# A nanobody against a NifB/NifX family protein

The surface covered by this nanobody ran from a set of strands, across a helical face rich in phenylalanine, to a histidine-bearing loop with acidic side chains nearby. It belonged to a NifB/NifX family molybdenum-iron cluster-binding protein from Bacteroidota. Every structure and every change in binding described here came from a computer model, and none was measured.

Target sequence: MKIAIAASENHVKSQVDPHFGRCDWYCFFDTDTKQIEFVENTFRHHIEKAGCEAVDFMSGTGINIAIAGRFGSKVVEAFRANKIQMIVPEKAKTIEEIINQIK

Starting nanobody: QVQLQESGGGLVQAGGSLRLSCAVSGSSLSLYYMGWYRQAPGKQREFVASIFPRGYTGYRDSVKGRFTISRDNAKNTVYLQMNSLKPEDTAVYYCNALYPPSSPNRFFAQYWGQGTQVTVSS

Backbone model:
Amino acid sequence: MKIAIAASENHVKSQVDPHFGRCDWYCFFDTDTKQIEFVENTFRHHIEKAGCEAVDFMSGTGINIAIAGRFGSKVVEAFRANKIQMIVPEKAKTIEEIINQIK
Amino acid sequence: QVQLQESGGGLVQAGGSLRLSCAVSGSSLSLYYMGWYRQAPGKQREFVASIFPRGYTGYRDSVKGRFTISRDNAKNTVYLQMNSLKPEDTAVYYCNALYPPSSPNRFFAQYWGQGTQVTVSS
Repeated sequence: MKIAIAASENHVKSQVDPHFGRCDWYCFFDTDTKQIEFVENTFRHHIEKAGCEAVDFMSGTGINIAIAGRFGSKVVEAFRANKIQMIVPEKAKTIEEIINQIK
Repeated sequence: QVQLQESGGGLVQAGGSLRLSCAVSGSSLSLYYMGWYRQAPGKQREFVASIFPRGYTGYRDSVKGRFTISRDNAKNTVYLQMNSLKPEDTAVYYCNALYPPSSPNRFFAQYWGQGTQVTVSS
């Protein structure tokens, strides 16, 4: 599985960000290969259409699951249409804690 | 293979202007999430501006209103017009291309240019 996690910083000890569209970073994790990659969220600088361009990007990466504290309504609608599962952790977690839970 | 070549850097007085170019070879730039980043000595590389496949643009707050990113798909080139330059804009400027379609061992492809020096004197 390929997973995108909203991250506050570009390392695994950082927090899962409360906002999928406004986080500073995305952490990509592959549960099969254990590969981890970070990319800066430049979509947040595109106030208009940021959600639609972020969804286009995420759909192209082949993720199955997105993880954040909250998802905006336009992101929810588009992720459902693209069969991307959205997960909101029950409590504040680090990226590392999330990765260890889903292995 | 995709390659990015920056040009247009140089020395300019404060208040002046420069236009950076990033020529894309090996693929059509319209498929890519294109961006400009900069790195000053002793600092982390920072985002400056982006232009995405649908043509929408975004800017770092400190350059909004002074810098304009654009592209020419026929020339396969991205531009950064930098006006009202300040000494704090002094940095090496890098072109970046991000391609979301994954391969078995990657989530996305990312390419960087070699960088072009911009120096703003007071």

Residues are numbered sequentially along each chain, without an antibody scheme. At the outset, the binder's CDR3 lay across the target's strands and reached F57. CDR1 met the target's F43 and F57, while CDR2 faced H46, E53 and D56. A script chose the swaps, and each variant was compared with the reference, the best design up to that point.

## The hydrophobic face and its rim

Given P100V+F108H, the binder was predicted to bind far worse. Its P100 had rested against the target's F57 and G60, and its F108 among F28, E37, V39 and F57. The variant could not be placed reliably, so there were no new contacts to read. A polar histidine may have suited that greasy patch poorly, but the valine could share the blame.

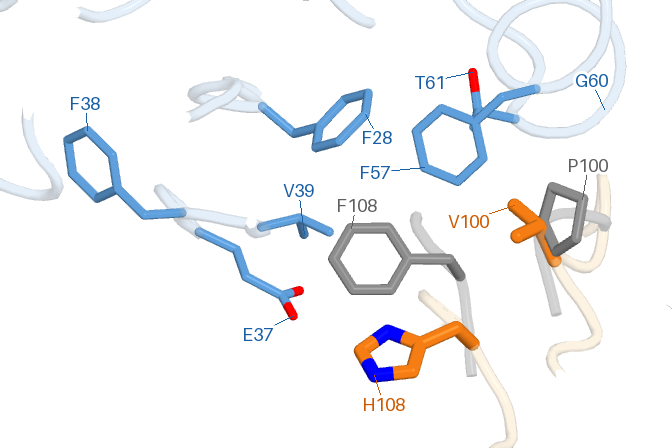
P100V+F108H near the target's F28, V39, F57 and G60, with old side chains gray, new ones orange and target residues blue. Here and below, any dashes link polar atoms that lie close in one sampled model; the discussion ignores those that don't recur across predictions.

With F52T applied, predicted binding was enhanced. The phenylalanine had touched the target's T42, F43, H46 and E53. Threonine kept F43 and E53 and added a hydrogen bond to E53, which also gained a salt bridge from the binder's R54. A small hydroxyl side chain apparently suited this acidic spot, even though the binder's T57 and G58 lost their backbone bonds to H46. This variant became the reference.

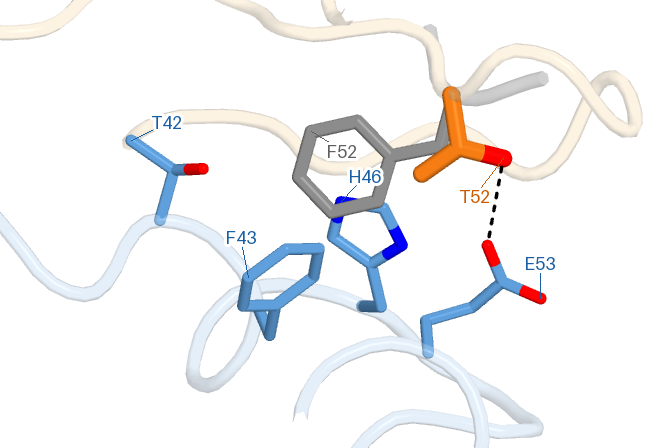
F52T beside the target's T42, F43, H46 and E53.

Introducing G58N+P100N sharply lowered the computed affinity. N58 bonded to the target's E53, which glycine had not reached, and N100 kept proline's contacts while bonding to the backbone of F57. Meanwhile the binder's Y33, S50 and T52 lost their hydrogen bonds to F57, H46 and E53. The new bonds seemed to displace existing ones, though neither swap was tested alone.

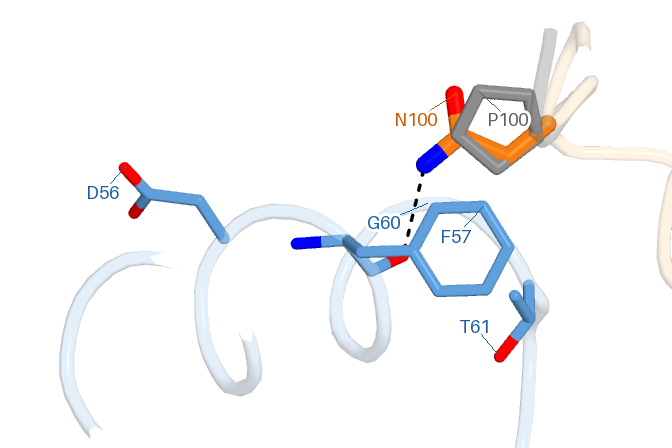
P100N beside the target's D56, F57, G60 and T61.

## The acidic pair

R54K, in CDR2, left modelled binding about as it was. Arginine had formed salt bridges with the target's E53 and D56, whereas lysine kept only the one to D56. That pairing was apparently enough, and the reference stayed unchanged.

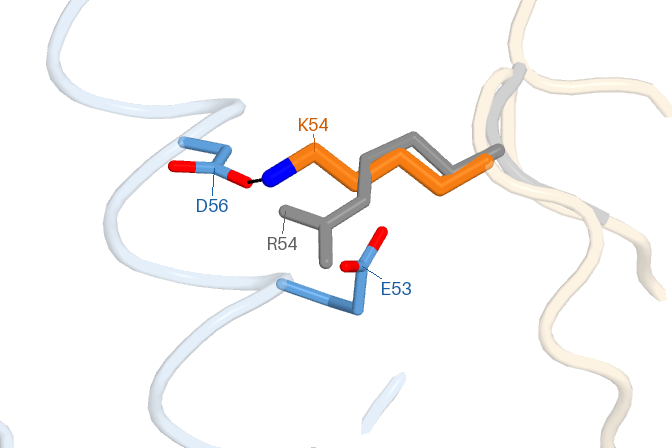
R54K facing the target's E53 and D56.

The complex bearing R54Y was predicted to be looser than the reference. Tyrosine gave up the salt bridges and merely grazed the target's D56. The binder's T52 lost its hold on E53 and Y33 lost its bond to F57, although Y56 gained one to K49. Together with the lysine result, this suggested that position 54 needed a positive charge.

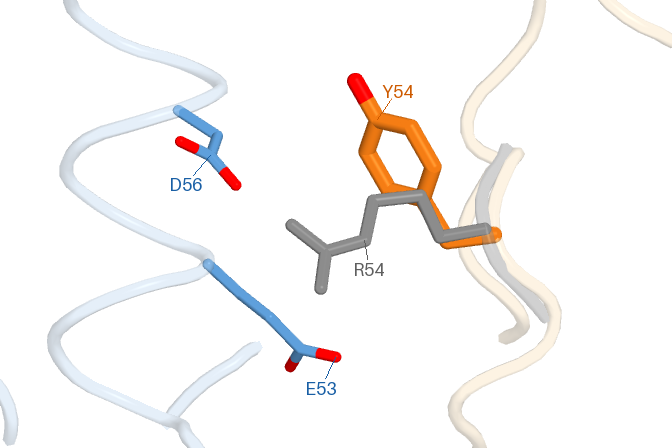
R54Y facing the target's E53 and D56.

## The histidine loop and the strands

If given S50Y+F107W, the binder was expected to bind far worse. Its S50 had hydrogen-bonded to the target's H46, and its F107 had nestled against K2, F28, F29 and D30. No trustworthy arrangement emerged for the variant. Both swaps added bulk at existing contacts, so crowding at either was plausible.

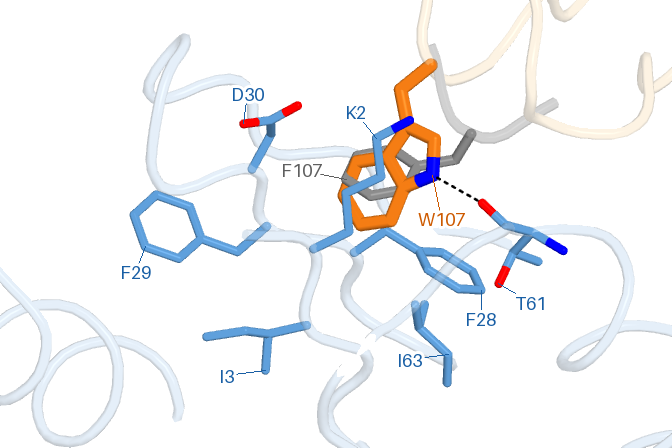
F107W among the target's K2, F28, F29 and D30.

With Y56G+G58W applied, predicted binding was greatly reduced. The pair removed a ring that had lain along the target's E48, K49 and E53, and put a large one where glycine had skimmed H45 and H46. Again the model found no dependable complex, leaving lost packing and new crowding as possible causes.

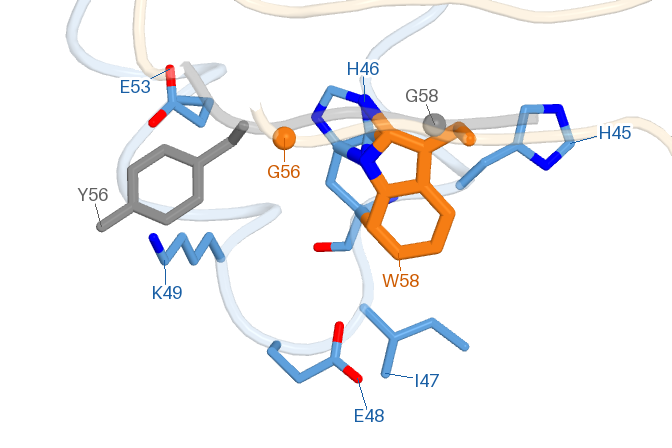
Y56G+G58W near the target's H45, H46, E48, K49 and E53.

## Along the helices and their edges

Introducing R54K+P101T raised the predicted affinity. K54 leaned on the target's E53 and kept the salt bridge to D56, while T101, much like the proline, only brushed G60 and now T61. The binder's P100 gained contact with T61, and the backbone of F107 bonded to E37. Since R54K alone had been neutral, the gain probably came from P101T or the combination, perhaps by letting CDR3 settle differently. Both swaps entered the reference.

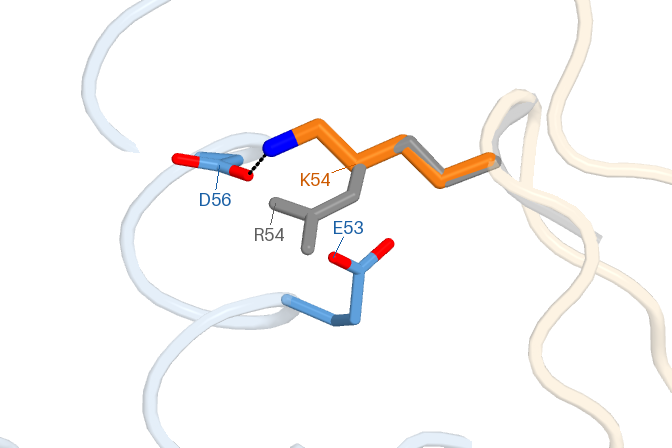
R54K beside the target's E53 and D56.

L98I, in CDR3, left computed binding essentially as it was. Leucine had touched the target's V39 and F57, while isoleucine reached only F57, and the binder's F107 lost its backbone bond to E37. Either aliphatic shape seemed acceptable, and leucine stayed.

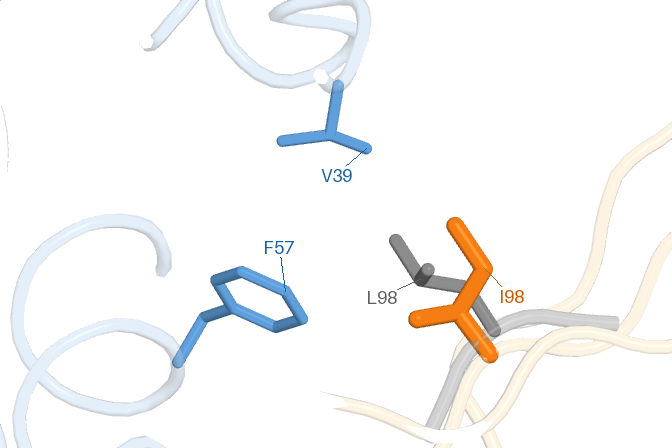
L98I next to the target's V39 and F57.

The complex bearing T52W was likely looser than the reference. Tryptophan spread over the target's F43, H46, A50 and E53 and bonded to H46, but surrendered threonine's hydrogen bond to E53. Even a new salt bridge from the binder's K54 to E53 and a backbone bond from T57 to H46 did not compensate. Threonine had now outdone both aromatics, suggesting that a compact polar fit mattered more here than coverage.

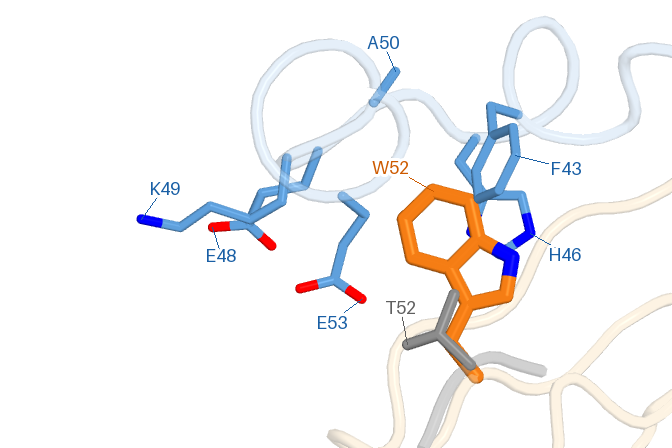
T52W among the target's F43, H46, A50 and E53.

Given R106L, the binder was predicted to bind no differently. Arginine had made only glancing contact with the target's Q35 and E37. Leucine bonded to K2 through its backbone, while the binder's F107 lost its bond to E37. The charge at 106 appeared dispensable, but the swap was not kept.

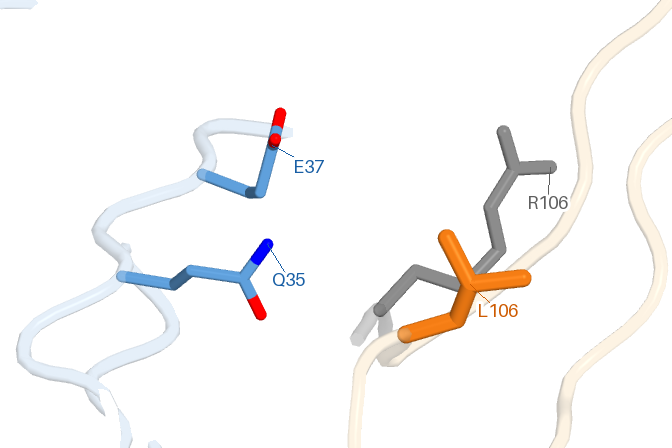
R106L near the target's Q35 and E37.

With Y33M+Y59T applied, binding was presumably maintained. Methionine still covered the target's F43 and F57, without tyrosine's hydrogen bond to the F57 backbone. Position 59 stayed at the fringe of H45, and some CDR3 packing shifted. Hydrophobic cover seemed to be the main job at 33, and the reference stood.

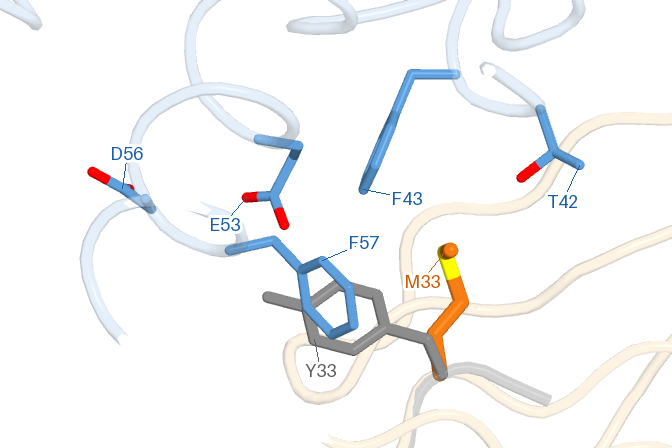
Y33M against the target's F43 and F57.

Introducing P100S kept the modelled affinity about level. Serine sat against the target's F57, G60 and T61 just as proline had, and the binder's T57 regained a backbone bond to H46. The proline ring was apparently not essential, though it remained in the reference.

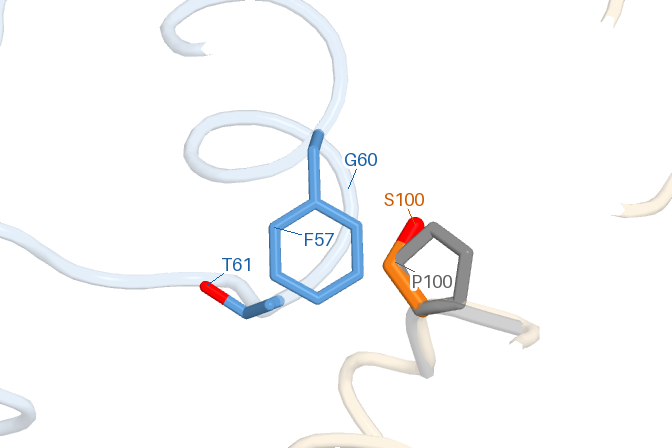
P100S against the target's F57, G60 and T61.

G58H, in CDR2, weakened predicted binding. Where glycine had scarcely met the target, histidine pressed against T42, F43 and H46 and bonded to E53. The binder's S50 lost its bond to H46, and T52 lost its grip on E53. Those hydrogen bonds had also vanished in the variant carrying G58N, so a side chain here probably disrupted its neighbours.

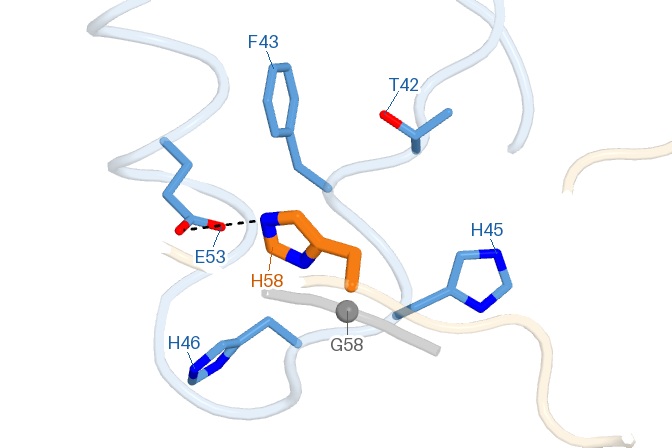
G58H among the target's T42, F43, H46 and E53.

The complex bearing Y33F+Y59H was likely no different from the reference. Phenylalanine retained the target's F43 and F57 without the hydroxyl's bond, and H59 stayed peripheral to H45. This supported the view that packing was what counted at 33. Neither swap was carried forward.

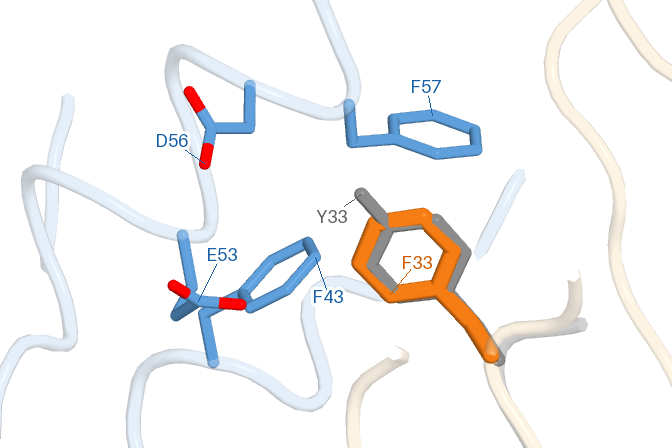
Y33F against the target's F43 and F57.

## CDR3 and the strand surface

If given Y99K+A109Y, the binder was expected to bind better. Neither position touched the target consistently, before or after. The backbone of the binder's R106 gained a bond to the target's K2, while F107 lost its bond to E37. These contacts did not explain the gain, which may have reflected a change in loop shape. The pair entered the reference together.

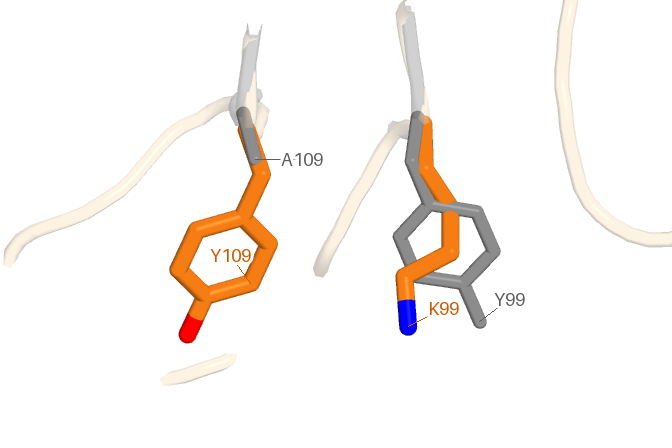
Y99K+A109Y, with no target residue close enough to be drawn.

With P100T+F107Y applied, predicted binding was reduced. T100 preserved proline's contacts. Y107 bonded to the backbone of the target's F29 and D30, but lost phenylalanine's packing against F29, Q35 and E37. The binder's L98 also left V39, F108 left F57, and N105 lost its bond to Q35. The added hydroxyl may have pulled the loop out of place, although threonine could have contributed.

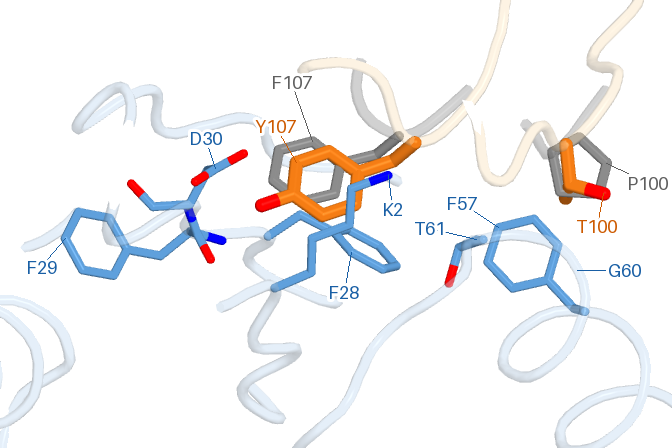
P100T+F107Y near the target's F28, F29, D30, F57 and T61.

Introducing Y33T+F107Y lowered the expected affinity. Threonine hardly reached the target's F43 and no longer covered F57. Y107 again bonded to the F29 and D30 backbone and shifted toward T61, while the binder's S102 and N105 lost their backbone bonds to K2 and Q35. The repeated pattern cast suspicion on F107Y, but the lost cover at 33 was also a plausible cause.

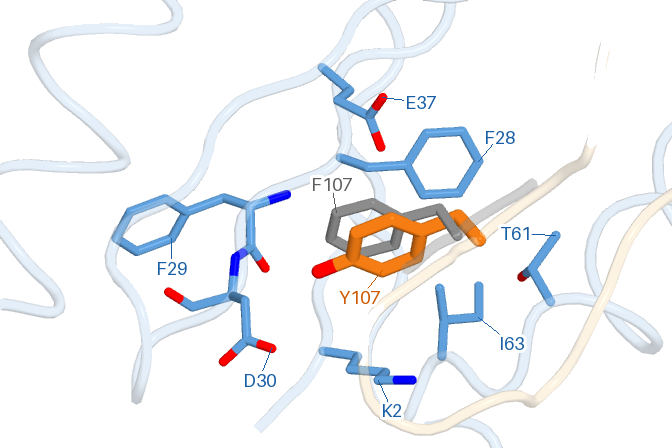
F107Y among the target's K2, F28, F29, D30 and T61.

## The whole interface

The best design carried F52T+R54K+Y99K+P101T+A109Y. It was predicted to bind far better than the starting nanobody, with a confidently modelled interface.

Final nanobody: QVQLQESGGGLVQAGGSLRLSCAVSGSSLSLYYMGWYRQAPGKQREFVASITPKGYTGYRDSVKGRFTISRDNAKNTVYLQMNSLKPEDTAVYYCNALKPTSSPNRFFYQYWGQGTQVTVSS

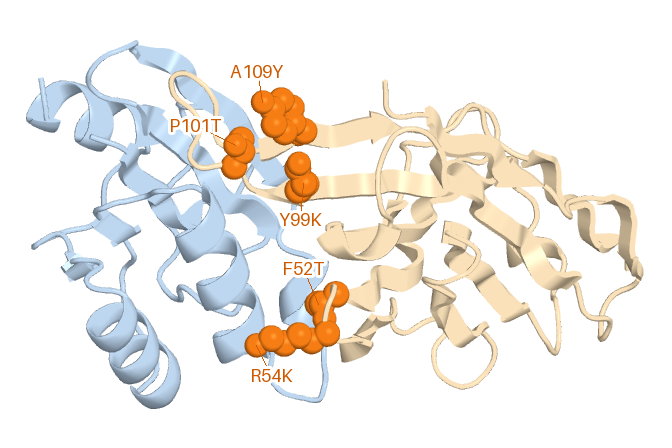
The final complex, with the target pale blue, the binder pale orange and side chains that differ from the start as orange spheres.

The predictions favored hydrophobic cover over the target's F28, V39, F43 and F57. The binder supplied it through F107 and F108, an aliphatic residue at 98, and tyrosine, phenylalanine or methionine at 33. Proline or serine served at 100. Around these, the CDR3 backbone bonded to the target's K2, Q35 and G60. T101 and the K99 and Y109 pair accompanied gains, possibly by shaping that loop.

On the polar side, the predictions favored threonine at 52 for the target's E53, a positive charge at 54 for D56, and glycine at 58, leaving S50 free to bond with H46. The binder's F47 and Y56 flanked this region in the final model. The things to avoid were aromatics at 52, loss of charge at 54 and a side chain at 58. Replacing F107 or F108 also looked unfavorable, though it was only tried alongside other swaps. On this surface, an added hydrogen bond tended to bring no predicted benefit when it displaced the ones already there.